The target was an ATP-binding cassette domain-containing protein from Bacilli.

Target sequence: MSIYLNNLQKKNKNIVLFNSLNFNIPNGLYRLVGKNGVGKSTLLKLISGLDTSYTGKIVISGKRCLYLDSYPIGISPFSIKENLEILFTTFSIVPNIIQWEKLESFFSGTLNTPYGKASLGTKMKLGLSLLFFDIWDVILIDETFSPIDTDSLQLIAEDLCIKSKKNDLSIIYVAHSLNNETLLTKSNILELQEGILSWKNTNLL

Starting nanobody, numbered sequentially: QVQLVESGGGLVQAGGSLRLSCAASGFTFPPYYMYWYRQAPGKEREWVAAINVSSSRIEYADSVKGRFTISRDNAKNTVYLQMNSLKPEDTAVYYCYVPGRRLYWGQGTQVTVSA

Co-folded model of the target and the binder:
């Protein structure tokens, strides 16, 4: 599956972010790079269908898109487990015992902690838990990794790498600062500059 | 297409009241949970209130408990926030958050509480 952008035009107020952008993003794992304010978050929201204020075409061969941003999404007095159950019910996900054991490990035994008392890194794992389920055609991650601990990020990185090869899946992430060798070496690089997408050479050696 | 439209914000004096609405269109079934968040200038976005589909689970942030009331109308797919006894620290952009097939956010409505 791929993402096709055809004559994409987008303005935010009086600022032109994209003017006739044409690009094809094949299935795979991509790091989207570019200066702050260049339109990275806007591009991801357009691809996700969360922002429909544009002209041109965005064609995606699939219906299930996950967009994760940098905002915590839990109910503060509920436990992390109760918050997961609400989120999974919303997406019609019924984890089996093995999947719950993976989630217990991912949260380092904090499932019974009230969400509001958890660290920011733990709070952000709530949405990231959706990545562990094979229900997505497109995964878009917008600065969600920033507060995540090293071991948890490695689990996510390994899962994303496997999914990008075995499934017809497009994964695009924005991470201003990235300290994970698996993602750094396995990700293709997309650069956004002045409303133009281009490939960066990741094989400089 | 899912669309969330917040309304009811404005300028009000401390001690006053406002009623926010968020009309959620494009859902086949009433959303399981509907939420209000807010973001004051220079602050992180914070959770305010949540309500489940049957209105049997209702929760509030400690800072608003007893002053704010969340409710929903499933026939209209609309969530409300009745805000009473407003304080200057309630000044923020208030966002409707409604997870469904995606994690949907509204554009926000400004609430300004003057001293």
């Amino acid at each position: 599956m791929s993402i096709y952008l055809n004559n994409l035009q987008k303005k935010n107020k009086n600022i032109v972010l994209f003017n006739s952008l044409n690009f094809n993003i094949p299935n795979g794992l991509y790091r989207l790079v570019g200066k702050n304010g260049v339109g990275k978050s806007t591009l991801l929201k357009l691809i996700s269908g969360l922002d429909t204020s544009y002209t041109g075409k965005i064609v995606i061969s699939g219906k299930r898109c996950l967009y994760l941003d940098s905002y915590p999404i839990g109910i503060s007095p509920f436990s992390i487990k109760e918050n997961l159950e609400i989120l999974f019910t919303t997406f019609s996900i019924v984890p089996n015992i093995i999947q719950w054991e993976k989630l217990e490990s991912f949260f380092s035994g904090t499932l019974n902690t009230p969400y509001g008392k958890a660290s920011l890194g733990t709070k952000m794992k709530l949405g990231l838990s959706l990545l562990f389920f094979d229900i997505w055609d497109v995964i878009l991650i917008d600065e969600t990794f920033s507060p995540i601990d090293t071991d948890s990020l490695q689990l996510i990185a390994e899962d994303l790498c496997i999914k990008s090869k075995k499934n017809d899946l497009s994964i695009i992430y924005v991470a201003h600062s990235l300290n994970n060798e698996t993602l750094l070496t396995k990700s293709n690089i997309l650069e956004l500059q002045e409303g133009i997408l281009s490939w960066k050479n990741t094989n400089l050696l | 297409q899912v669309q969330l439209v917040e309304s009811g914000g404005g300028l009000v004096q401390a001690g006053g009241s406002l009623r926010l609405s968020c009309a959620a269109s494009g859902f086949t079934f009433p959303p399981y949970y509907m939420y209000w968040y807010r973001q004051a200038p220079g602050k992180e976005r914070e959770w305010v209130a949540a309500i489940n589909v049957s209105s049997s689970r209702i929760e509030y942030a400690d800072s608003v408990k007893g002053r704010f009331t969340i409710s929903r109308d499933n026939a209209k797919n609309t969530v409300y926030l009745q805000m009473n006894s407003l304080k200057p620290e309630d000044t923020a952009v208030y966002y409707c958050y409604v997870p469904g097939r995606r994690l949907y956010w509204g554009q926000g409505t400004q609430v300004t509480v003057s001293a």

All structures and effects on binding were computed predictions, not measurements.

## Step 1: Y33F, Y35T, L103K

The predicted effect of Y33F, Y35T and L103K, judged against the starting design as the first reference, was reduced binding. The pose shifted: binder F33 lost target I75, and the short T35 only grazed it. K103 gave up the leucine's packing against target F91, suggesting that a charge suited this nonpolar surface poorly.

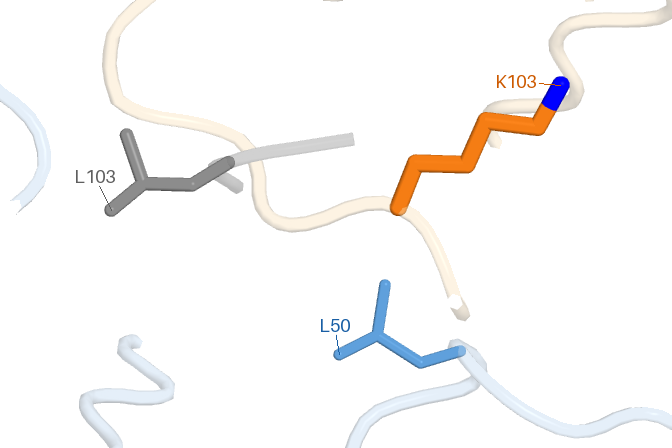
L103K near target L50, with the old binder laid onto the new pose (old side chain gray, new orange, target blue). Dashes in these pictures mark polar contacts in a single prediction; some don't hold up in repeat predictions, and the text doesn't count them.

## Step 2: Y33F, R101D, L103F

With Y33F, R101D and L103F made, binding was predicted to be better. In CDR3, L103 had packed only against target F91, whereas F103 reached target L68, I73, L87, F91 and L130. Binder F33 kept the tyrosine's contacts, and position 101 remained peripheral. Filling a hydrophobic pocket was the likeliest explanation, although no swap was isolated. This design became the reference.

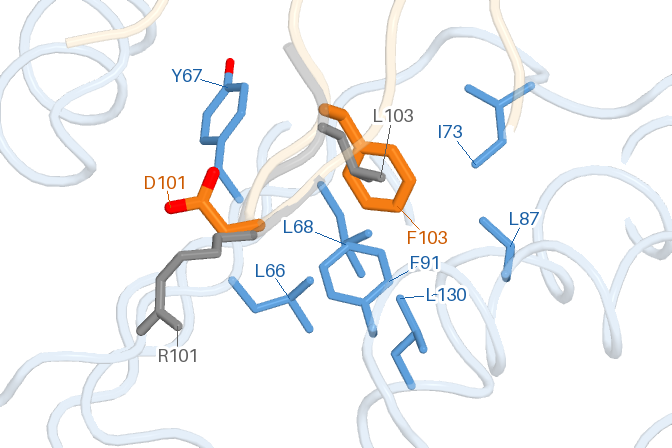
L103F and R101D with target L68, I73, L87, F91 and L130.

## Step 3: F33Y, G100A, D101P

F33Y, G100A and D101P yielded a binder expected to grip far less firmly than the reference. It could not be placed reliably, so its contacts were unknown. Binder G100 and D101 had only brushed the surface around target F91, and Y33 simply restored the starting residue. Proline, which restricts the backbone, may have distorted CDR3.

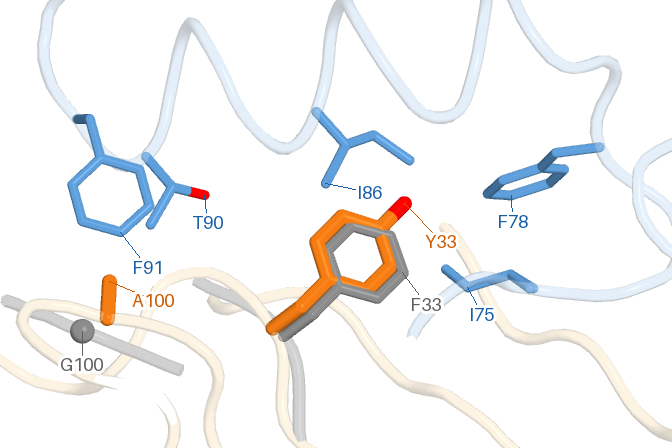
F33Y and G100A with target I75, F78, I86, T90 and F91.

## Step 4: R57F, Y97L, P99V

The bottom line on R57F, Y97L and P99V was poorer predicted binding. In CDR2, F57 still lay against target F78 but could not form arginine's salt bridge with target E82. Binder L97 scarcely reached target I73, where the tyrosine had packed. V99 added target F91, but CDR1 contacts were lost at Y32 and F33.

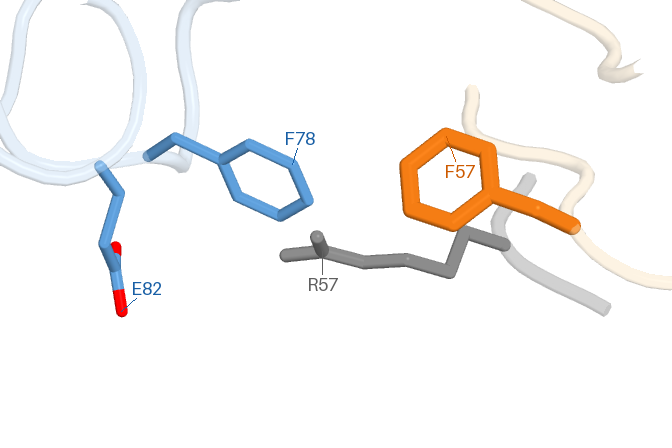
R57F with target F78 and E82.

## Step 5: A50S, D101S, F103T, Y104M

With A50S, D101S, F103T and Y104M, the binder ranked far below the reference in the predictions, and no dependable pose emerged. Binder A50 had rested on target I75, Y104 on target L50, and F103 in the pocket. A small, polar threonine probably could not replace that ring, though the other swaps may have contributed.

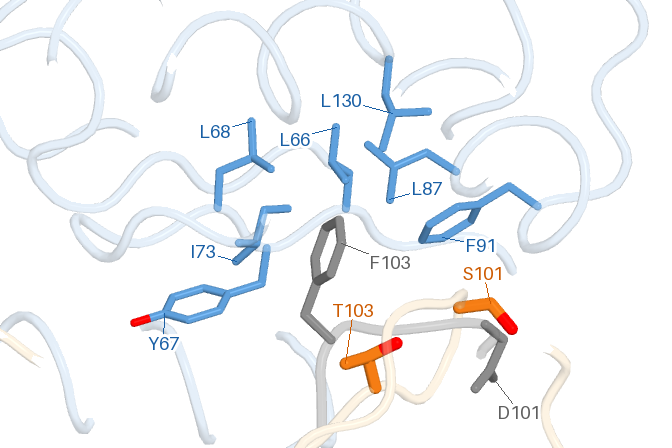
F103T and D101S, laid onto the earlier pose, with target L68, I73, L87 and F91.

## Step 6: E59F

Owing to E59F alone, the modelled complex weakened greatly. In CDR2, E59 had packed against target I75, P77 and F78, but the phenylalanine kept only F78. Binder F33 lost target I75 and F78, and binder R57 also lost F78. The bulky ring apparently disturbed its neighbours, even on a hydrophobic patch.

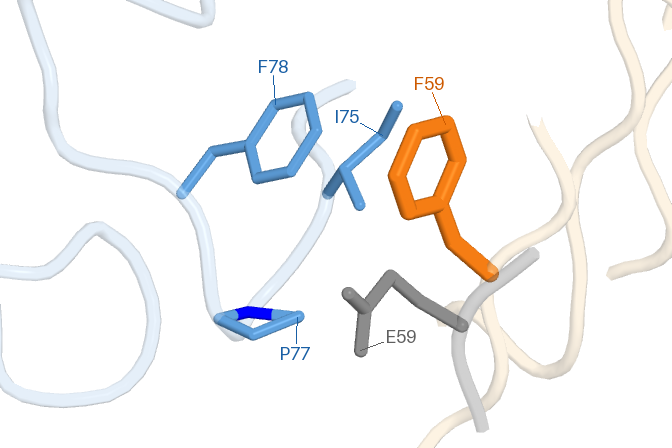
E59F with target I75, P77 and F78.

## Step 7: Y35L, E59S, Y97I

The computed effect of Y35L, E59S and Y97I was a large reduction in binding, with no trustworthy structure to inspect. Binder Y35 and E59 had both met target I75, while Y97 had met target I73. Shrinking all three may have left too little cover for that target loop.

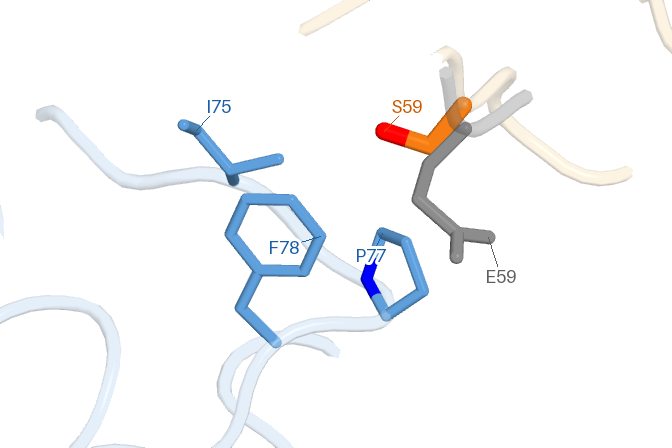
E59S with target I75, P77 and F78.

## Step 8: D101N, F103G, Y104W

Once D101N, F103G and Y104W were made, binding was expected to be much poorer. The binder's position was uncertain, but glycine had no side chain to offer the pocket that F103 had filled. That seemed the likeliest cause, although the ring that had faced target L50 also grew.

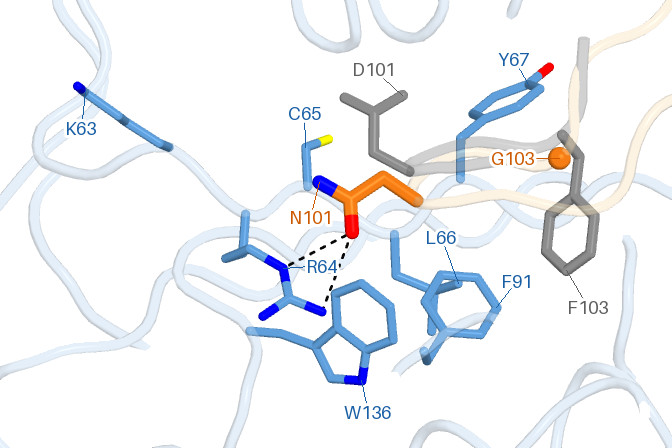
F103G and D101N with target C65, Y67, F91 and W136.

## Step 9: Y35L, A50G, D101L

Y35L, A50G and D101L gave a binder predicted to hold the target far more loosely, without a reliable pose. Binder Y35 and A50 had both leaned on target I75, so trimming them plausibly removed useful packing. The effect of losing the charge at binder position 101 could not be separated out.

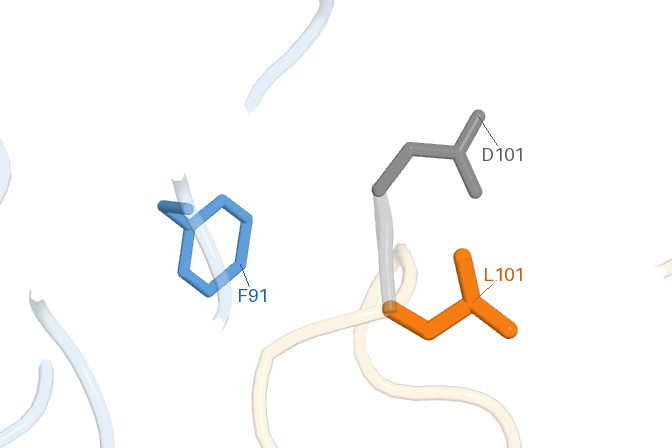
D101L, laid onto the earlier pose, beside target F91.

## Step 10: R57Y

The verdict on R57Y was much poorer predicted binding. The arginine had combined packing on target F78 with a salt bridge to target E82, and with tyrosine the complex could not be modelled confidently. A long, flexible, positive side chain seemed to suit this site better than a neutral ring.

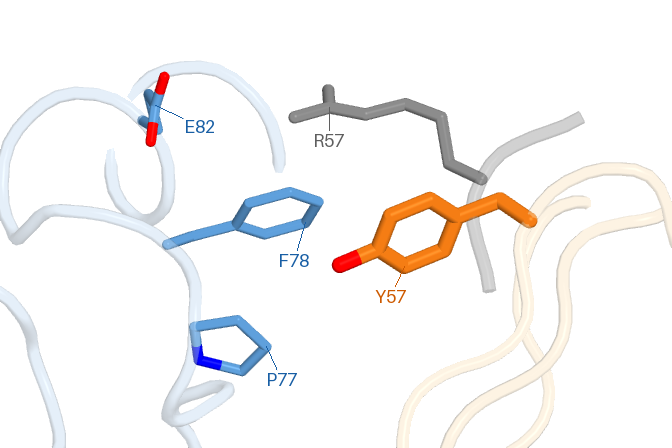
R57Y with target P77, F78 and E82.

## Step 11: Y32S

With Y32S, predicted binding fell far below the reference. This CDR1 tyrosine had covered target I86 and T89, whereas serine merely brushed target T90. Binder F33 also lost target F78, and R57 lost its salt bridge, so the ring may have helped seat both CDR1 and CDR2.

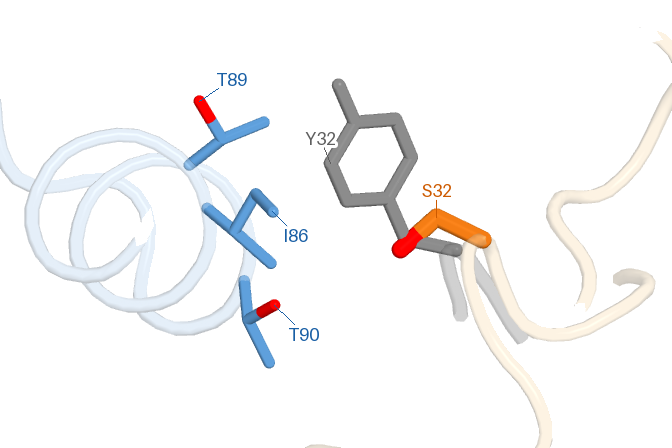
Y32S with target I86, T89 and T90.

## Step 12: G100A

Owing to G100A, the modelled complex strengthened, and this design became the reference. Like glycine, alanine only skimmed target T90 and F91, so the contacts did not explain the gain. It may have steadied CDR3. Its success alone suggested that the loss in step 3 came from the accompanying swaps or from the combination.

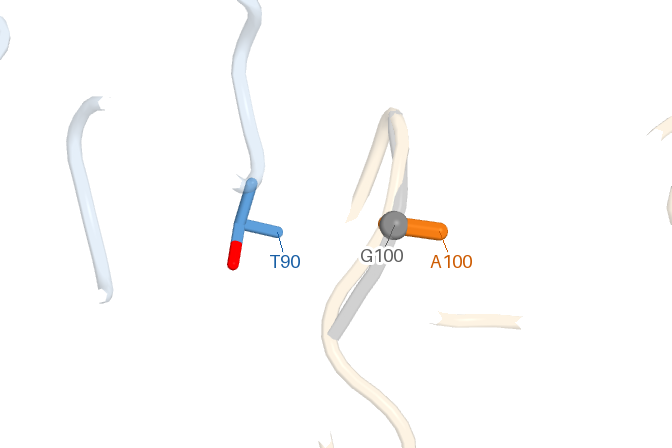
G100A beside target T90.

## Step 13: F33W, Y35W, D101L, F103L

Judged against the new reference, the expected effect of F33W, Y35W, D101L and F103L was a steep drop in binding. No convincing pose was found. Two tryptophans may have crowded target I75, where the smaller rings had sat, while binder position 103 returned to a leucine that had earlier reached little of the pocket.

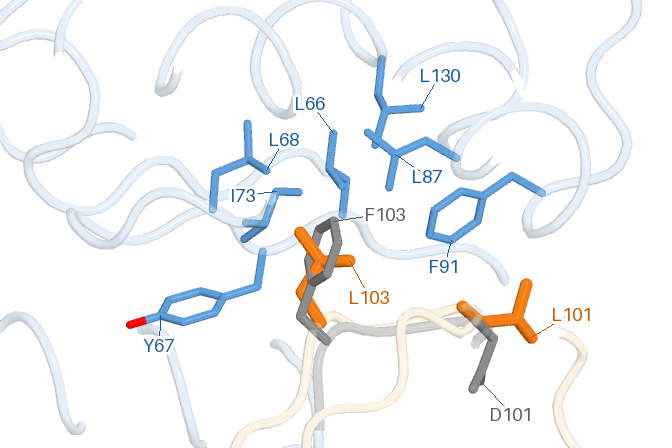
F103L and D101L with target L68, I73, L87, F91 and L130.

## Step 14: R57A, Y97V, P99V

After R57A, Y97V and P99V, binding was predicted to be far poorer, and the new contacts could not be established. Binder R57 had packed against target F78 and Y97 against target I73, while P99 had lightly touched target T90. As in step 4, these positions changed together, so none could take the blame alone.

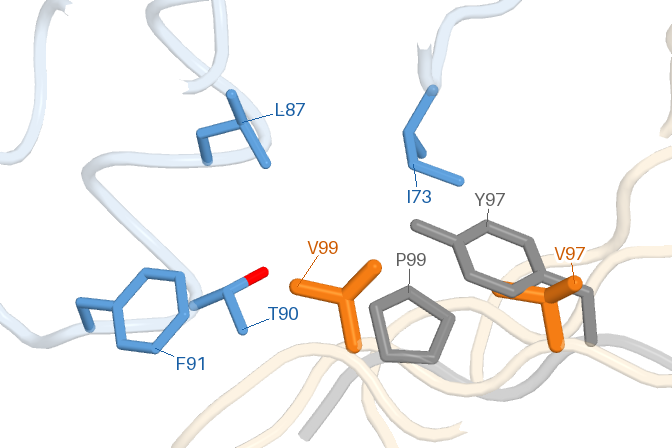
P99V and Y97V with target I73, L87, T90 and F91.

## Step 15: Y32N, R57Y, D101E, F103R

Y32N, R57Y, D101E and F103R produced a binder with a far weaker computed grip and no well-defined placement. R57Y had already fared badly alone, and Y32N again removed the ring from target I86 and T89. F103R also offered a charge to the hydrophobic pocket, where burying it was probably costly.

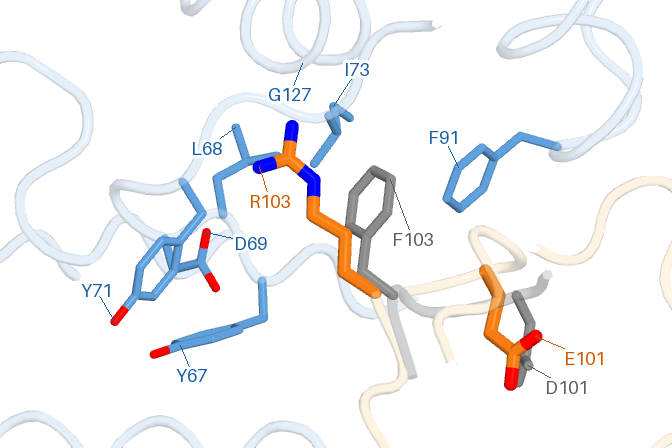
F103R and D101E, laid onto the earlier pose, with target L68, D69, I73 and F91.

## Step 16: F29R, S54G, E59A, R102N

The upshot of F29R, S54G, E59A and R102N was improved predicted binding, and all four were kept. Binder positions 29 and 54 made no lasting target contact before or after. A59 retained target P77 and F78 but lost I75. N102 retained target L50 but lost the hydrogen bond to the backbone of target S48. Binder P99 gained packing on target T90, yet the contacts did not clearly explain the improvement.

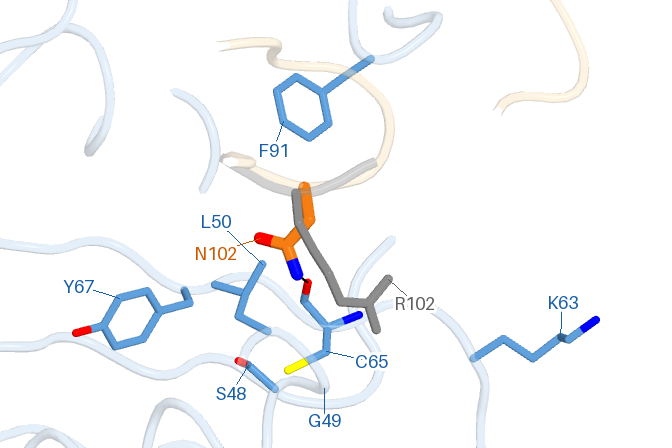
R102N with target S48, G49, L50 and Y67.

## What the predictions favored

The best design came from step 16 and carried F29R, Y33F, S54G, E59A, G100A, R101D, R102N and L103F. It was predicted to bind far better than the start, with a confidently modelled interface.

Final sequence: QVQLVESGGGLVQAGGSLRLSCAASGFTRPPYFMYWYRQAPGKEREWVAAINVGSSRIAYADSVKGRFTISRDNAKNTVYLQMNSLKPEDTAVYYCYVPADNFYWGQGTQVTVSA

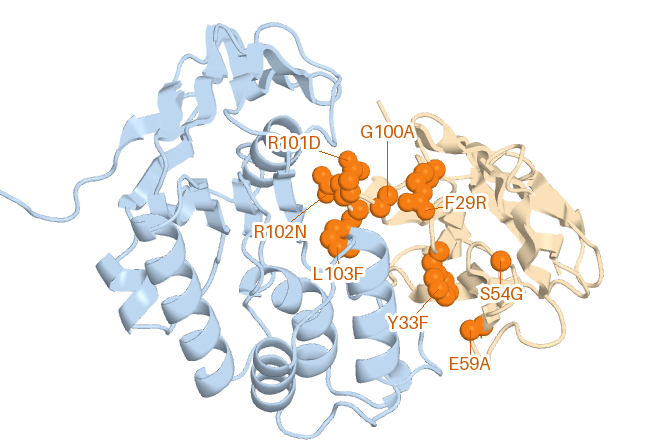
The final complex, with the target pale blue, the binder pale orange and side chains differing from the start as orange spheres.

The predictions favored a largely hydrophobic interface, with binder F103 in the pocket formed by target L68, I73, L87, F91 and L130. Binder Y32 covered target I86 and T89, while F33, Y35, W47 and A50 surrounded target I75. Binder Y97 met target I73, Y104 met target L50, and R57 supplied a positive charge beside target E82.

Single swaps gave the clearest guidance for the binder: tyrosine over serine at 32, arginine over tyrosine at 57, alanine over glycine at 100, and no bulky ring at 59, where alanine was tolerated. Combined swaps argued more tentatively against small or charged residues at 103, proline at 101, and replacing the tyrosines at 35 and 97.